The target is a bacterial ribosomal-protein-alanine N-acetyltransferase.

Target sequence: MKIIRKNPENLAPPIGSYAHLSIIPRDAEILVLSGQVGNDLEGNFPTNIEAQLRNALDNVLRNLASEGVSVEGIVKINIWMTELIDRAAFVTIWNEFHGGNPPSTTLAYVTALVQPAVKVEVEAWAAR

Starting nanobody, numbered sequentially along the chain: EVQLVESGGGLVQAGGSLRLSCVASGITLKNGFMAWYRQPPGNERDWVATILLRVTVYADSVKGRFTVSRDNAKNTLYLQMNSLEPEDTATYYCWDDENEIWGQGTLVTVSS

Predicted complex (target, then binder):
Amino acid sequence: MKIIRKNPENLAPPIGSYAHLSIIPRDAEILVLSGQVGNDLEGNFPTNIEAQLRNALDNVLRNLASEGVSVEGIVKINIWMTELIDRAAFVTIWNEFHGGNPPSTTLAYVTALVQPAVKVEVEAWAAR
Amino acid sequence: EVQLVESGGGLVQAGGSLRLSCVASGITLKNGFMAWYRQPPGNERDWVATILLRVTVYADSVKGRFTVSRDNAKNTLYLQMNSLEPEDTATYYCWDDENEIWGQGTLVTVSS
């Protein structure tokens, strides 16, 4: 089973690394993850937002790997941040994550997340 | 041709350790989804551990005792097995999700 990712020609190209549209096959099993925060396996939050982003993405991967799903099975990622992240650092982390075939993605800056220490939350939907 | 070849199996006493290797040929290993499975005698193949990008995930029965790792320079996936128990006796297989291929397996026998 394969998620189809498209950038329809009637739209301007994406302004970053994401797909405009993702199509889930009619008979796919859908996986919905709770938002993953940037804690490490010991439950600690690094102060650096880049480290929290890496941790949150790793936590998404742990959920997916436990169900036998790779990054290619991701349909949608939402990324919520409470402070600005260095653009070059974000691009590096994000490209490592998707490996050149990015899912449909939303990134937004928000006033706060569940606690002051939480700077990043990542929500993922996947299919297999 | 893409192949995965496991090695490092053998006979070991309970409480001992072994390190399995899975060498890939015909491809360069990536940071993608690879896994170890095992097939106990007379049983179906069971999942053991997965490595995906920066993360590793383990079956409950091996957690804390087994460690999966990958050395891309050597094109090799590893499984370090510590504190082995007779119940770990099985043929161990590596799996590469991108190419959907299995290795031929390496037998591990853990004696009492």

Every structure and outcome here is a computed prediction, and none has been confirmed by experiment.

Problem: In the binder's CDR2 loop, Leu53 rests on target Leu61, while Arg54 forms a salt bridge with target Asp58, close to the target's own Arg54. What do p.Leu53Met and p.Arg54Lys do?

Solution: Predicted affinity falls sharply, and the starting design remains the incumbent. The binder can no longer be placed reliably, so contacts cannot explain why two conservative replacements cost so much.

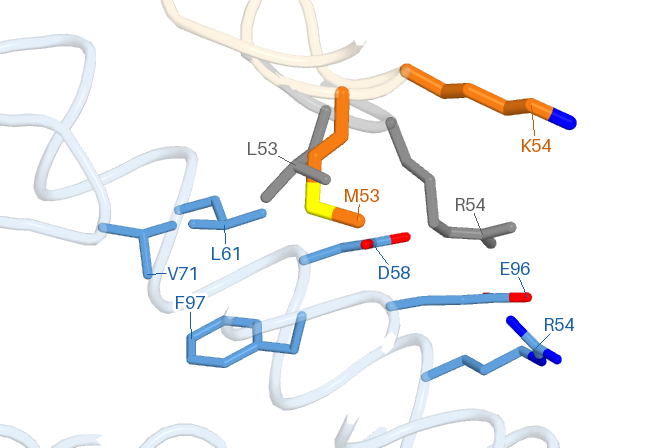
Old side chains (gray) and new (orange) for p.Leu53Met and p.Arg54Lys, overlaid on the earlier pose, with target Arg54, Asp58 and Leu61 (blue). Dashes in these pictures mark polar contacts in a single prediction; only those that persist from model to model count as bonds in the text.

Problem: Binder Phe33 covers the target loop of Gly68, Val69 and Ser70. Binder Val55 meets target Asp58, Leu61 and Arg62, and binder Asp97 grazes target Ser70. How do p.Phe33Leu, p.Val55Phe and p.Asp97Ile fare?

Solution: The design ranks far lower, with no dependable model of the complex. A phenyl ring at 55 may be too bulky against the target helix, though that replacement is not tested alone.

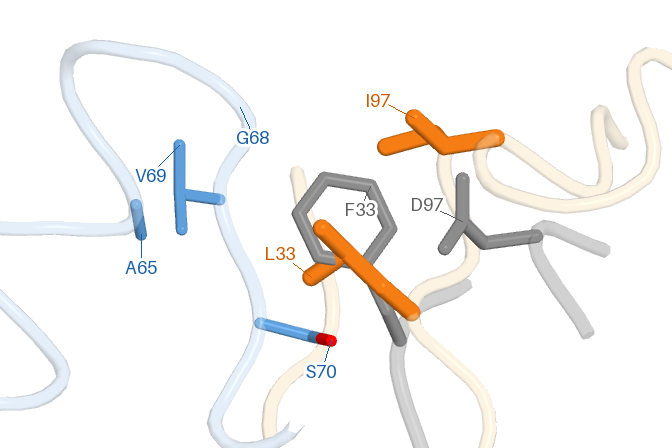
The p.Phe33Leu and p.Asp97Ile replacements with target Gly68, Val69 and Ser70.

Problem: Binder Leu52 touches target Leu61 and Ser70, which also meet binder Leu53 and, faintly, binder Asp97, respectively. What follows from p.Leu52Phe, p.Leu53His and p.Asp97Gln?

Solution: This is a much poorer predicted binder, and its position on the target is uncertain. Two rings may fit poorly where two leucines share one hydrophobic partner.

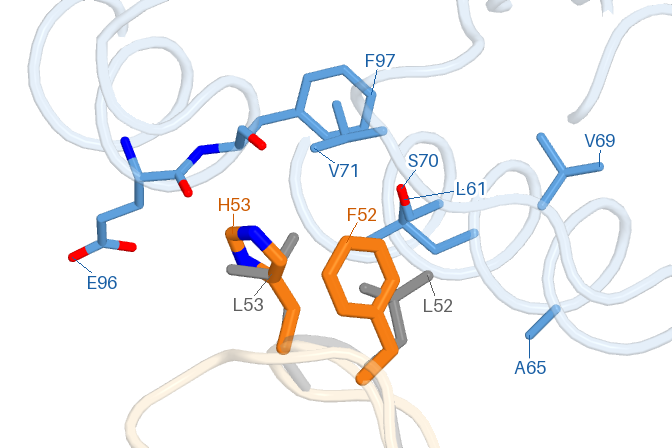
The p.Leu52Phe and p.Leu53His replacements with target Leu61, Ser70 and Phe97.

Problem: Binder Leu52 and Val55 both contact target Leu61, and binder Arg54 pairs with target Asp58. What about p.Leu52Gln, p.Arg54Met and p.Val55Gln?

Solution: Computed binding goes down steeply, and no trustworthy arrangement emerges. Methionine cannot form the salt bridge, and polar glutamines are probably poor cover for a target leucine.

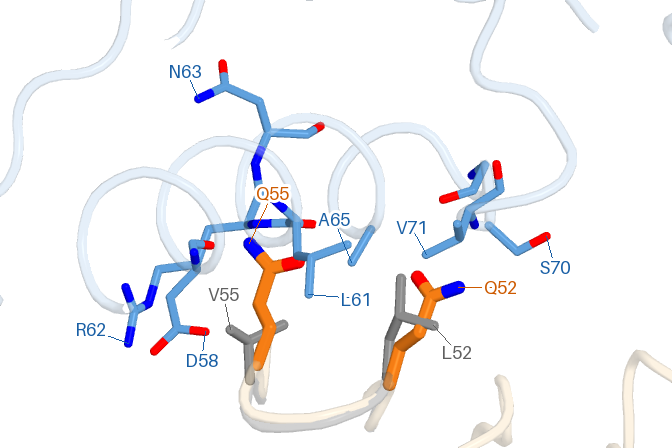
The p.Leu52Gln and p.Val55Gln replacements, overlaid on the earlier pose, with target Asp58, Leu61 and Arg62.

Problem: Binder Asn31 has no steady partner, binder Phe33 lies across target Gly68 to Ser70, and binder Asp97 just reaches that serine. What is the effect of p.Asn31His, p.Phe33Leu and p.Asp97Gln?

Solution: Predicted affinity rises, making this the incumbent. Binder His31 hydrogen-bonds to the backbone of target Glu96 and leans on target Gly99. Binder Leu33 keeps the loop contacts, binder Gln97 bonds to the backbone of target Gly68, and binder Leu53 now reaches target Phe97. The new backbone bonds plausibly help. Still, no replacement earns sole credit, and both p.Phe33Leu and p.Asp97Gln have already appeared in much poorer designs.

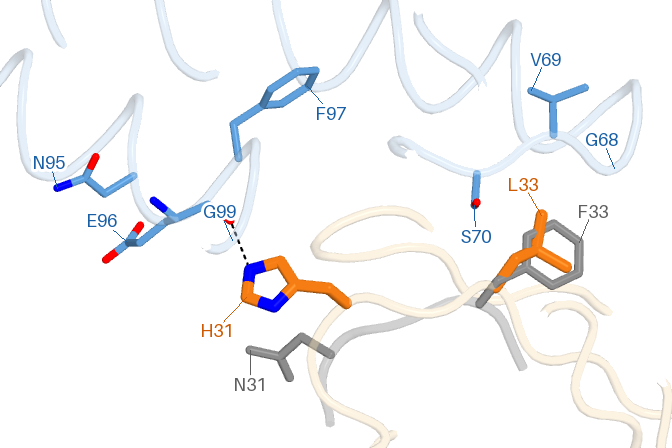
The p.Phe33Leu and p.Asn31His replacements with target Gly68, Ser70, Glu96 and Gly99.

Problem: In the incumbent, Gly32 and Thr56 make no lasting target contact, and Val57 only brushes target Arg62 and Ala65. Where do p.Gly32His, p.Thr56Glu and p.Val57Leu lead?

Solution: The design ranks higher, and all three replacements carry forward. Binder Leu57 settles against target Ala65 and Ser66, while His32 and Glu56 of the binder find no steady partner. Binder His31 adds a backbone bond to target Gly99, and the two Arg54 residues pack together. Binder Leu33 trades target Ser70 for Ala65, and binder Gln97 loses its hydrogen bond. Leucine's longer reach toward the helix is a reasonable, unproven explanation.

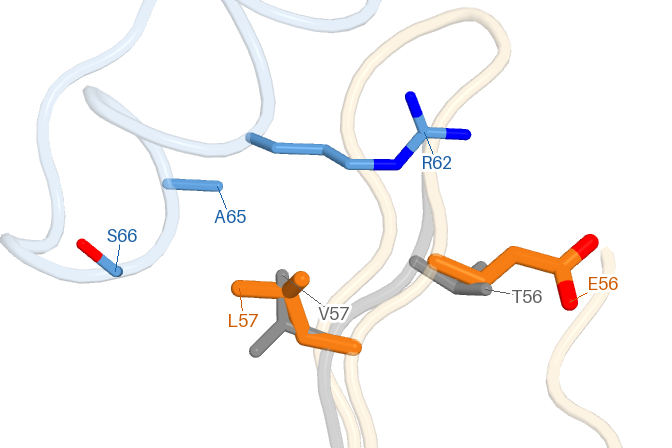
The p.Val57Leu and p.Thr56Glu replacements with target Arg62, Ala65 and Ser66.

Problem: Binder His31 bonds to the target backbone at Glu96 and Gly99, binder Leu53 touches target Leu61 and Phe97, and binder Leu57 covers target Ala65 and Ser66. How do p.His31Leu, p.Leu53Tyr and p.Leu57Phe compare?

Solution: The predicted effect is strongly negative. Binder Leu31 touches target His98 and Gly99, but its side chain cannot hydrogen-bond. Binder Tyr53 bonds to target Glu96 yet leaves Phe97, and binder Phe57 has no stable contact. The losses apparently outweigh the new bond.

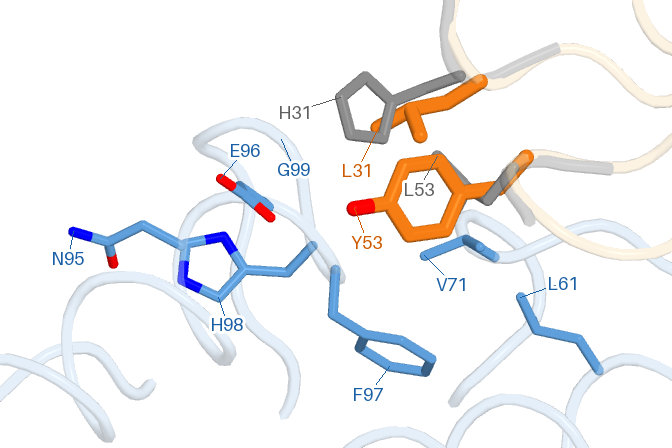
The p.His31Leu and p.Leu53Tyr replacements with target Leu61, Glu96, Phe97 and Gly99.

Problem: Binder Lys30 has no regular partner, and Glu98 in the binder's CDR3 lies against target Glu72. What happens with p.Lys30Ser and p.Glu98Asp?

Solution: Computed binding goes up, and this design becomes the incumbent. Binder Asp98 hydrogen-bonds to target Ser70, which binder Leu33 also regains, while binder Ser30 makes no steady contact. The shorter acid may exchange an awkward meeting of negative charges for a hydroxyl partner, although an indirect contribution from position 30 remains possible.

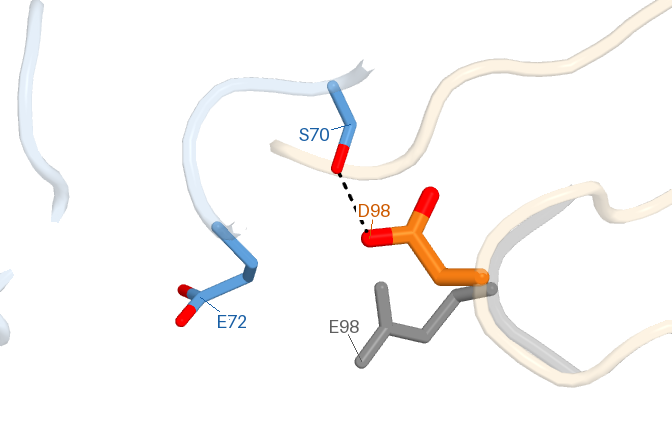
The p.Glu98Asp replacement with target Ser70 and Glu72.

Problem: Binder Leu33 now spans target Ala65, Gly68, Val69 and Ser70, and binder Gln97 sits against that glycine. What comes of p.Leu33Gly and p.Gln97Glu?

Solution: Predicted affinity falls a long way. Binder Gly33 merely skims target Ser70, whereas binder Glu97 still meets target Gly68. Losing the leucine's packing is the likely cost, perhaps compounded by the added charge.

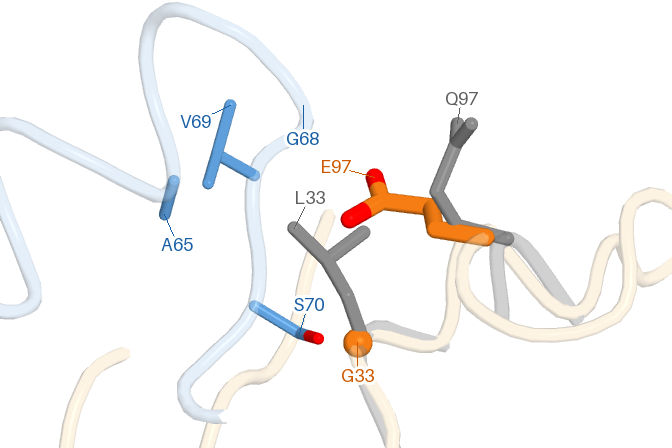
The p.Leu33Gly and p.Gln97Glu replacements with target Ala65, Gly68, Val69 and Ser70.

Problem: Binder Met34 and Glu56 lack consistent target contacts, while binder Gln97 touches target Gly68. What do p.Met34Leu, p.Glu56Leu and p.Gln97Glu change?

Solution: The result is a poorer predicted binder. Binder Glu97 keeps the glycine contact and neither new leucine gains a partner, but binder His31 loses its bond to target Gly99. That indirect loss may matter, though the contacts do not reveal which replacement causes it.

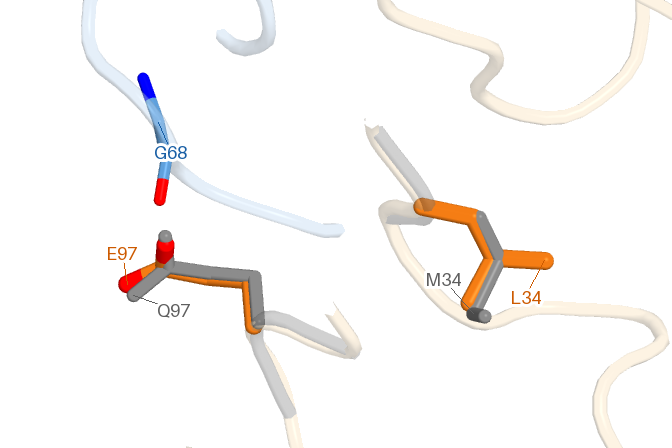
The p.Gln97Glu and p.Met34Leu replacements with target Gly68.

Problem: Binder Leu52 contacts target Leu61, Ala65 and Ser70; binder Val55 contacts target Asp58, Leu61 and Arg62; and binder Asp98 bonds to target Ser70. How does a design with p.Leu52Val, p.Val55Ala and p.Asp98Glu rank?

Solution: It ranks far lower. Binder Val52 retains only target Leu61, and binder Ala55 lets go of target Asp58. Binder Glu98 loses the serine bond and hardly reaches target Glu72. The smaller CDR2 side chains probably leave the interface underfilled, even though binder Leu57 picks up target Arg62.

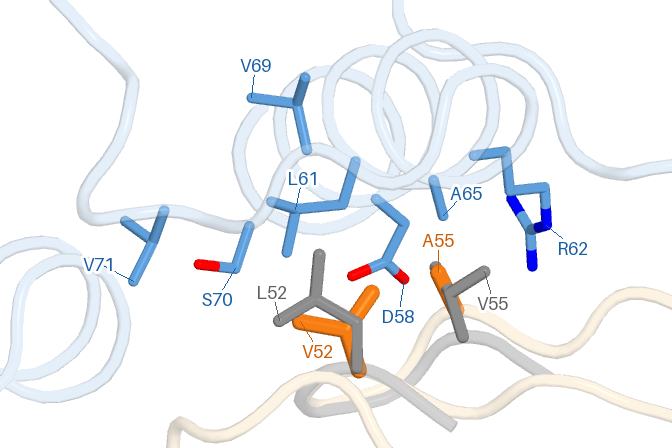
The p.Leu52Val and p.Val55Ala replacements with target Asp58, Leu61, Arg62 and Ala65.

Problem: Binder Leu33 covers target Ala65 and the adjoining loop, binder Thr50 grazes that alanine, and binder Arg54 bridges to target Asp58. What results from p.Leu33His, p.Thr50Lys and p.Arg54Ser?

Solution: Computed binding goes down heavily, and the complex cannot be modelled with confidence. Removing the salt bridge while bringing polar groups to a nonpolar patch could account for this.

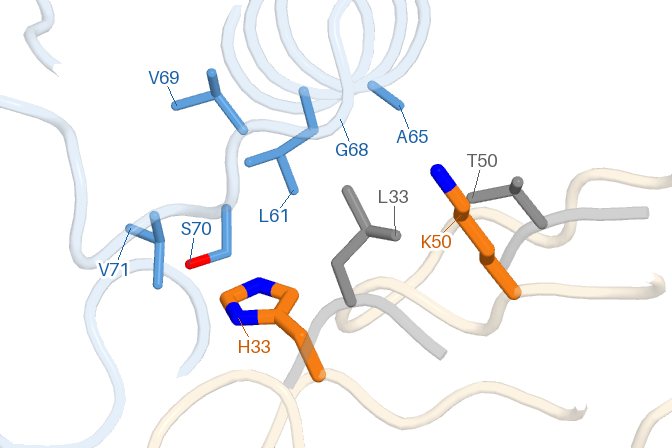
The p.Leu33His and p.Thr50Lys replacements with target Ala65, Gly68, Val69 and Ser70.

Problem: Binder Leu52 and Leu57 share target Ala65, while binder Arg54 lies against target Arg54 and Asp58. What if the design takes p.Leu52Ile, p.Arg54Leu and p.Leu57Phe?

Solution: It becomes a far poorer predicted binder with no settled placement. Any relief from separating two positive charges seems too small to offset the missing salt bridge or the altered side-chain shapes.

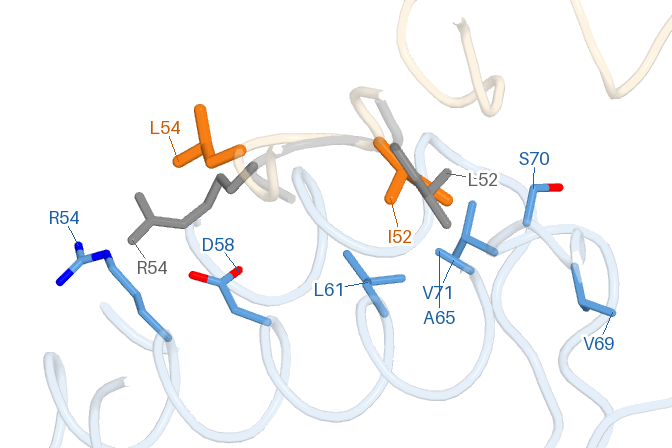
The p.Leu52Ile and p.Arg54Leu replacements with target Arg54, Asp58, Leu61 and Ala65.

Problem: Binder Leu33 fits against target Ala65 and Gly68 to Ser70, and binder Asp98 bonds to that serine. How do p.Leu33Trp and p.Asp98Val perform?

Solution: The predicted effect is large and negative. Binder Trp33 reaches target Leu61 and bonds to the backbone of target Val69, and binder His31 adds a backbone bond to target Phe97. However, binder Leu52 and Leu57 both lose target Ala65, and binder Val98 meets target Glu72 without the serine bond. The bulky indole may make its contacts at its neighbours' expense.

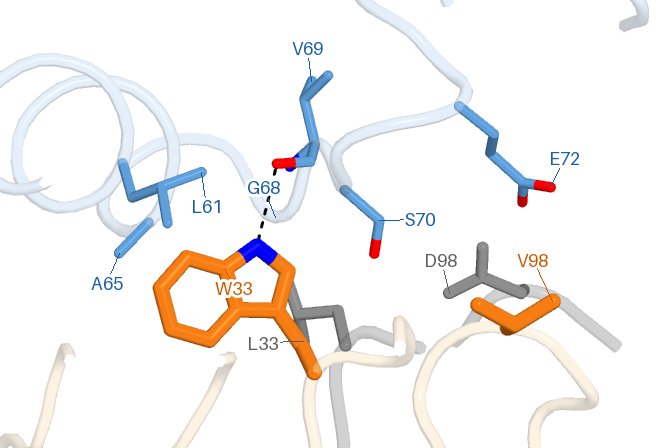
The p.Leu33Trp and p.Asp98Val replacements with target Leu61, Ala65, Val69, Ser70 and Glu72.

Problem: Binder Leu52, Leu53 and Leu57 together cover target Leu61, Ala65, Ser66, Ser70 and Phe97. What do p.Leu52Glu, p.Leu53Arg and p.Leu57Phe bring?

Solution: Predicted affinity falls greatly. Binder Glu52 bonds to the target backbone at Val71, binder Arg53 does so at Glu96 and Phe97, and binder Gln97 at Gly68. Binder Phe57 rests on target Arg62 and Ala65. Meanwhile, binder His31 loses its bond to target Glu96, and binder Leu33 leaves target Gly68 and Val69. Pulling charged groups out of water onto a hydrophobic patch probably costs more than the new bonds return.

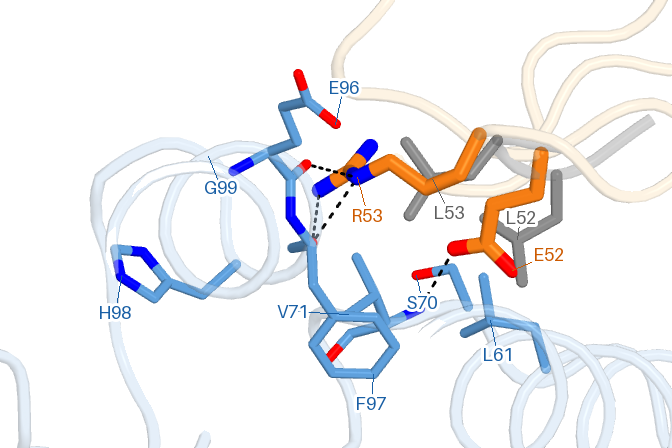
The p.Leu53Arg and p.Leu52Glu replacements with target Leu61, Val71, Glu96 and Phe97.

Problem: Binder Leu33 lies on target Ala65 and the nearby loop, binder Leu53 on target Leu61 and Phe97, and binder Asp98 bonds to target Ser70. What is the outcome of p.Leu33Glu, p.Leu53Ser and p.Asp98Tyr?

Solution: The design ranks much lower, and its binding mode is too uncertain to read. Giving up two hydrophobic side chains and the hydrogen-bonding aspartate at once is a plausible cause.

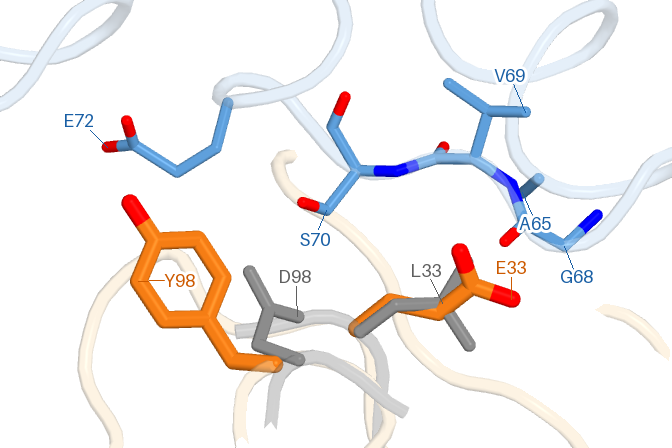
The p.Leu33Glu and p.Asp98Tyr replacements, overlaid on the earlier pose, with target Ala65, Gly68, Ser70 and Glu72.

The best design overall carries p.Lys30Ser, p.Asn31His, p.Gly32His, p.Phe33Leu, p.Thr56Glu, p.Val57Leu, p.Asp97Gln and p.Glu98Asp. It is a far better predicted binder than the starting nanobody, and its interface is modelled with confidence.

Final sequence: EVQLVESGGGLVQAGGSLRLSCVASGITLSHHLMAWYRQPPGNERDWVATILLRVELYADSVKGRFTVSRDNAKNTLYLQMNSLEPEDTATYYCWDQDNEIWGQGTLVTVSS

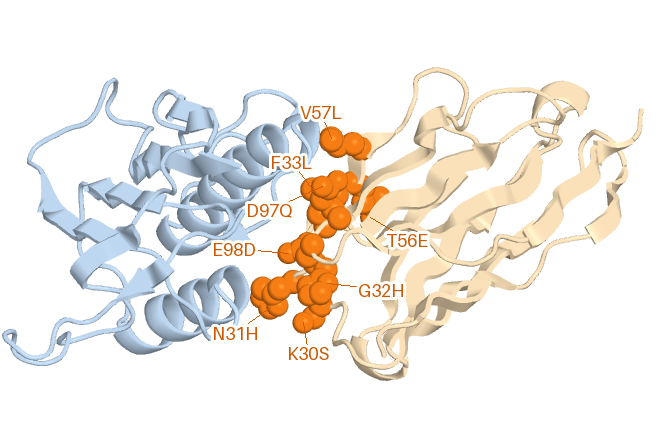
The whole final complex, with the target pale blue, the binder pale orange and side chains that differ from the start as orange spheres.

Because replacements always come in groups, the preferences at single positions are inferences. The predictions favor a core of medium-sized aliphatic side chains: binder Leu52, Leu53 and Val55 around target Leu61, binder Leu57 on target Ala65 and Ser66, and binder Leu33 linking that helix to the target loop from Gly68 to Ser70.

Around this core they favor a few well-placed polar groups. Binder His31 bonds to the target backbone at Glu96 and Gly99, the binder's short Asp98 bonds to target Ser70, and its neutral Gln97 rests on target Gly68. Binder Arg54 supplies the salt bridge to target Asp58, and every design that replaces it loses a reliable placement. Binder Ser30, His32 and Glu56 come along with no evident interface role.

The predictions argue against shrinking the core residues or making them polar or charged, against aromatic rings at binder positions 52, 53, 55 and 57, and against tryptophan at 33 or glutamate at 97. Extra hydrogen bonds appear not to pay when they disturb the hydrophobic packing around target Leu61 and Ala65.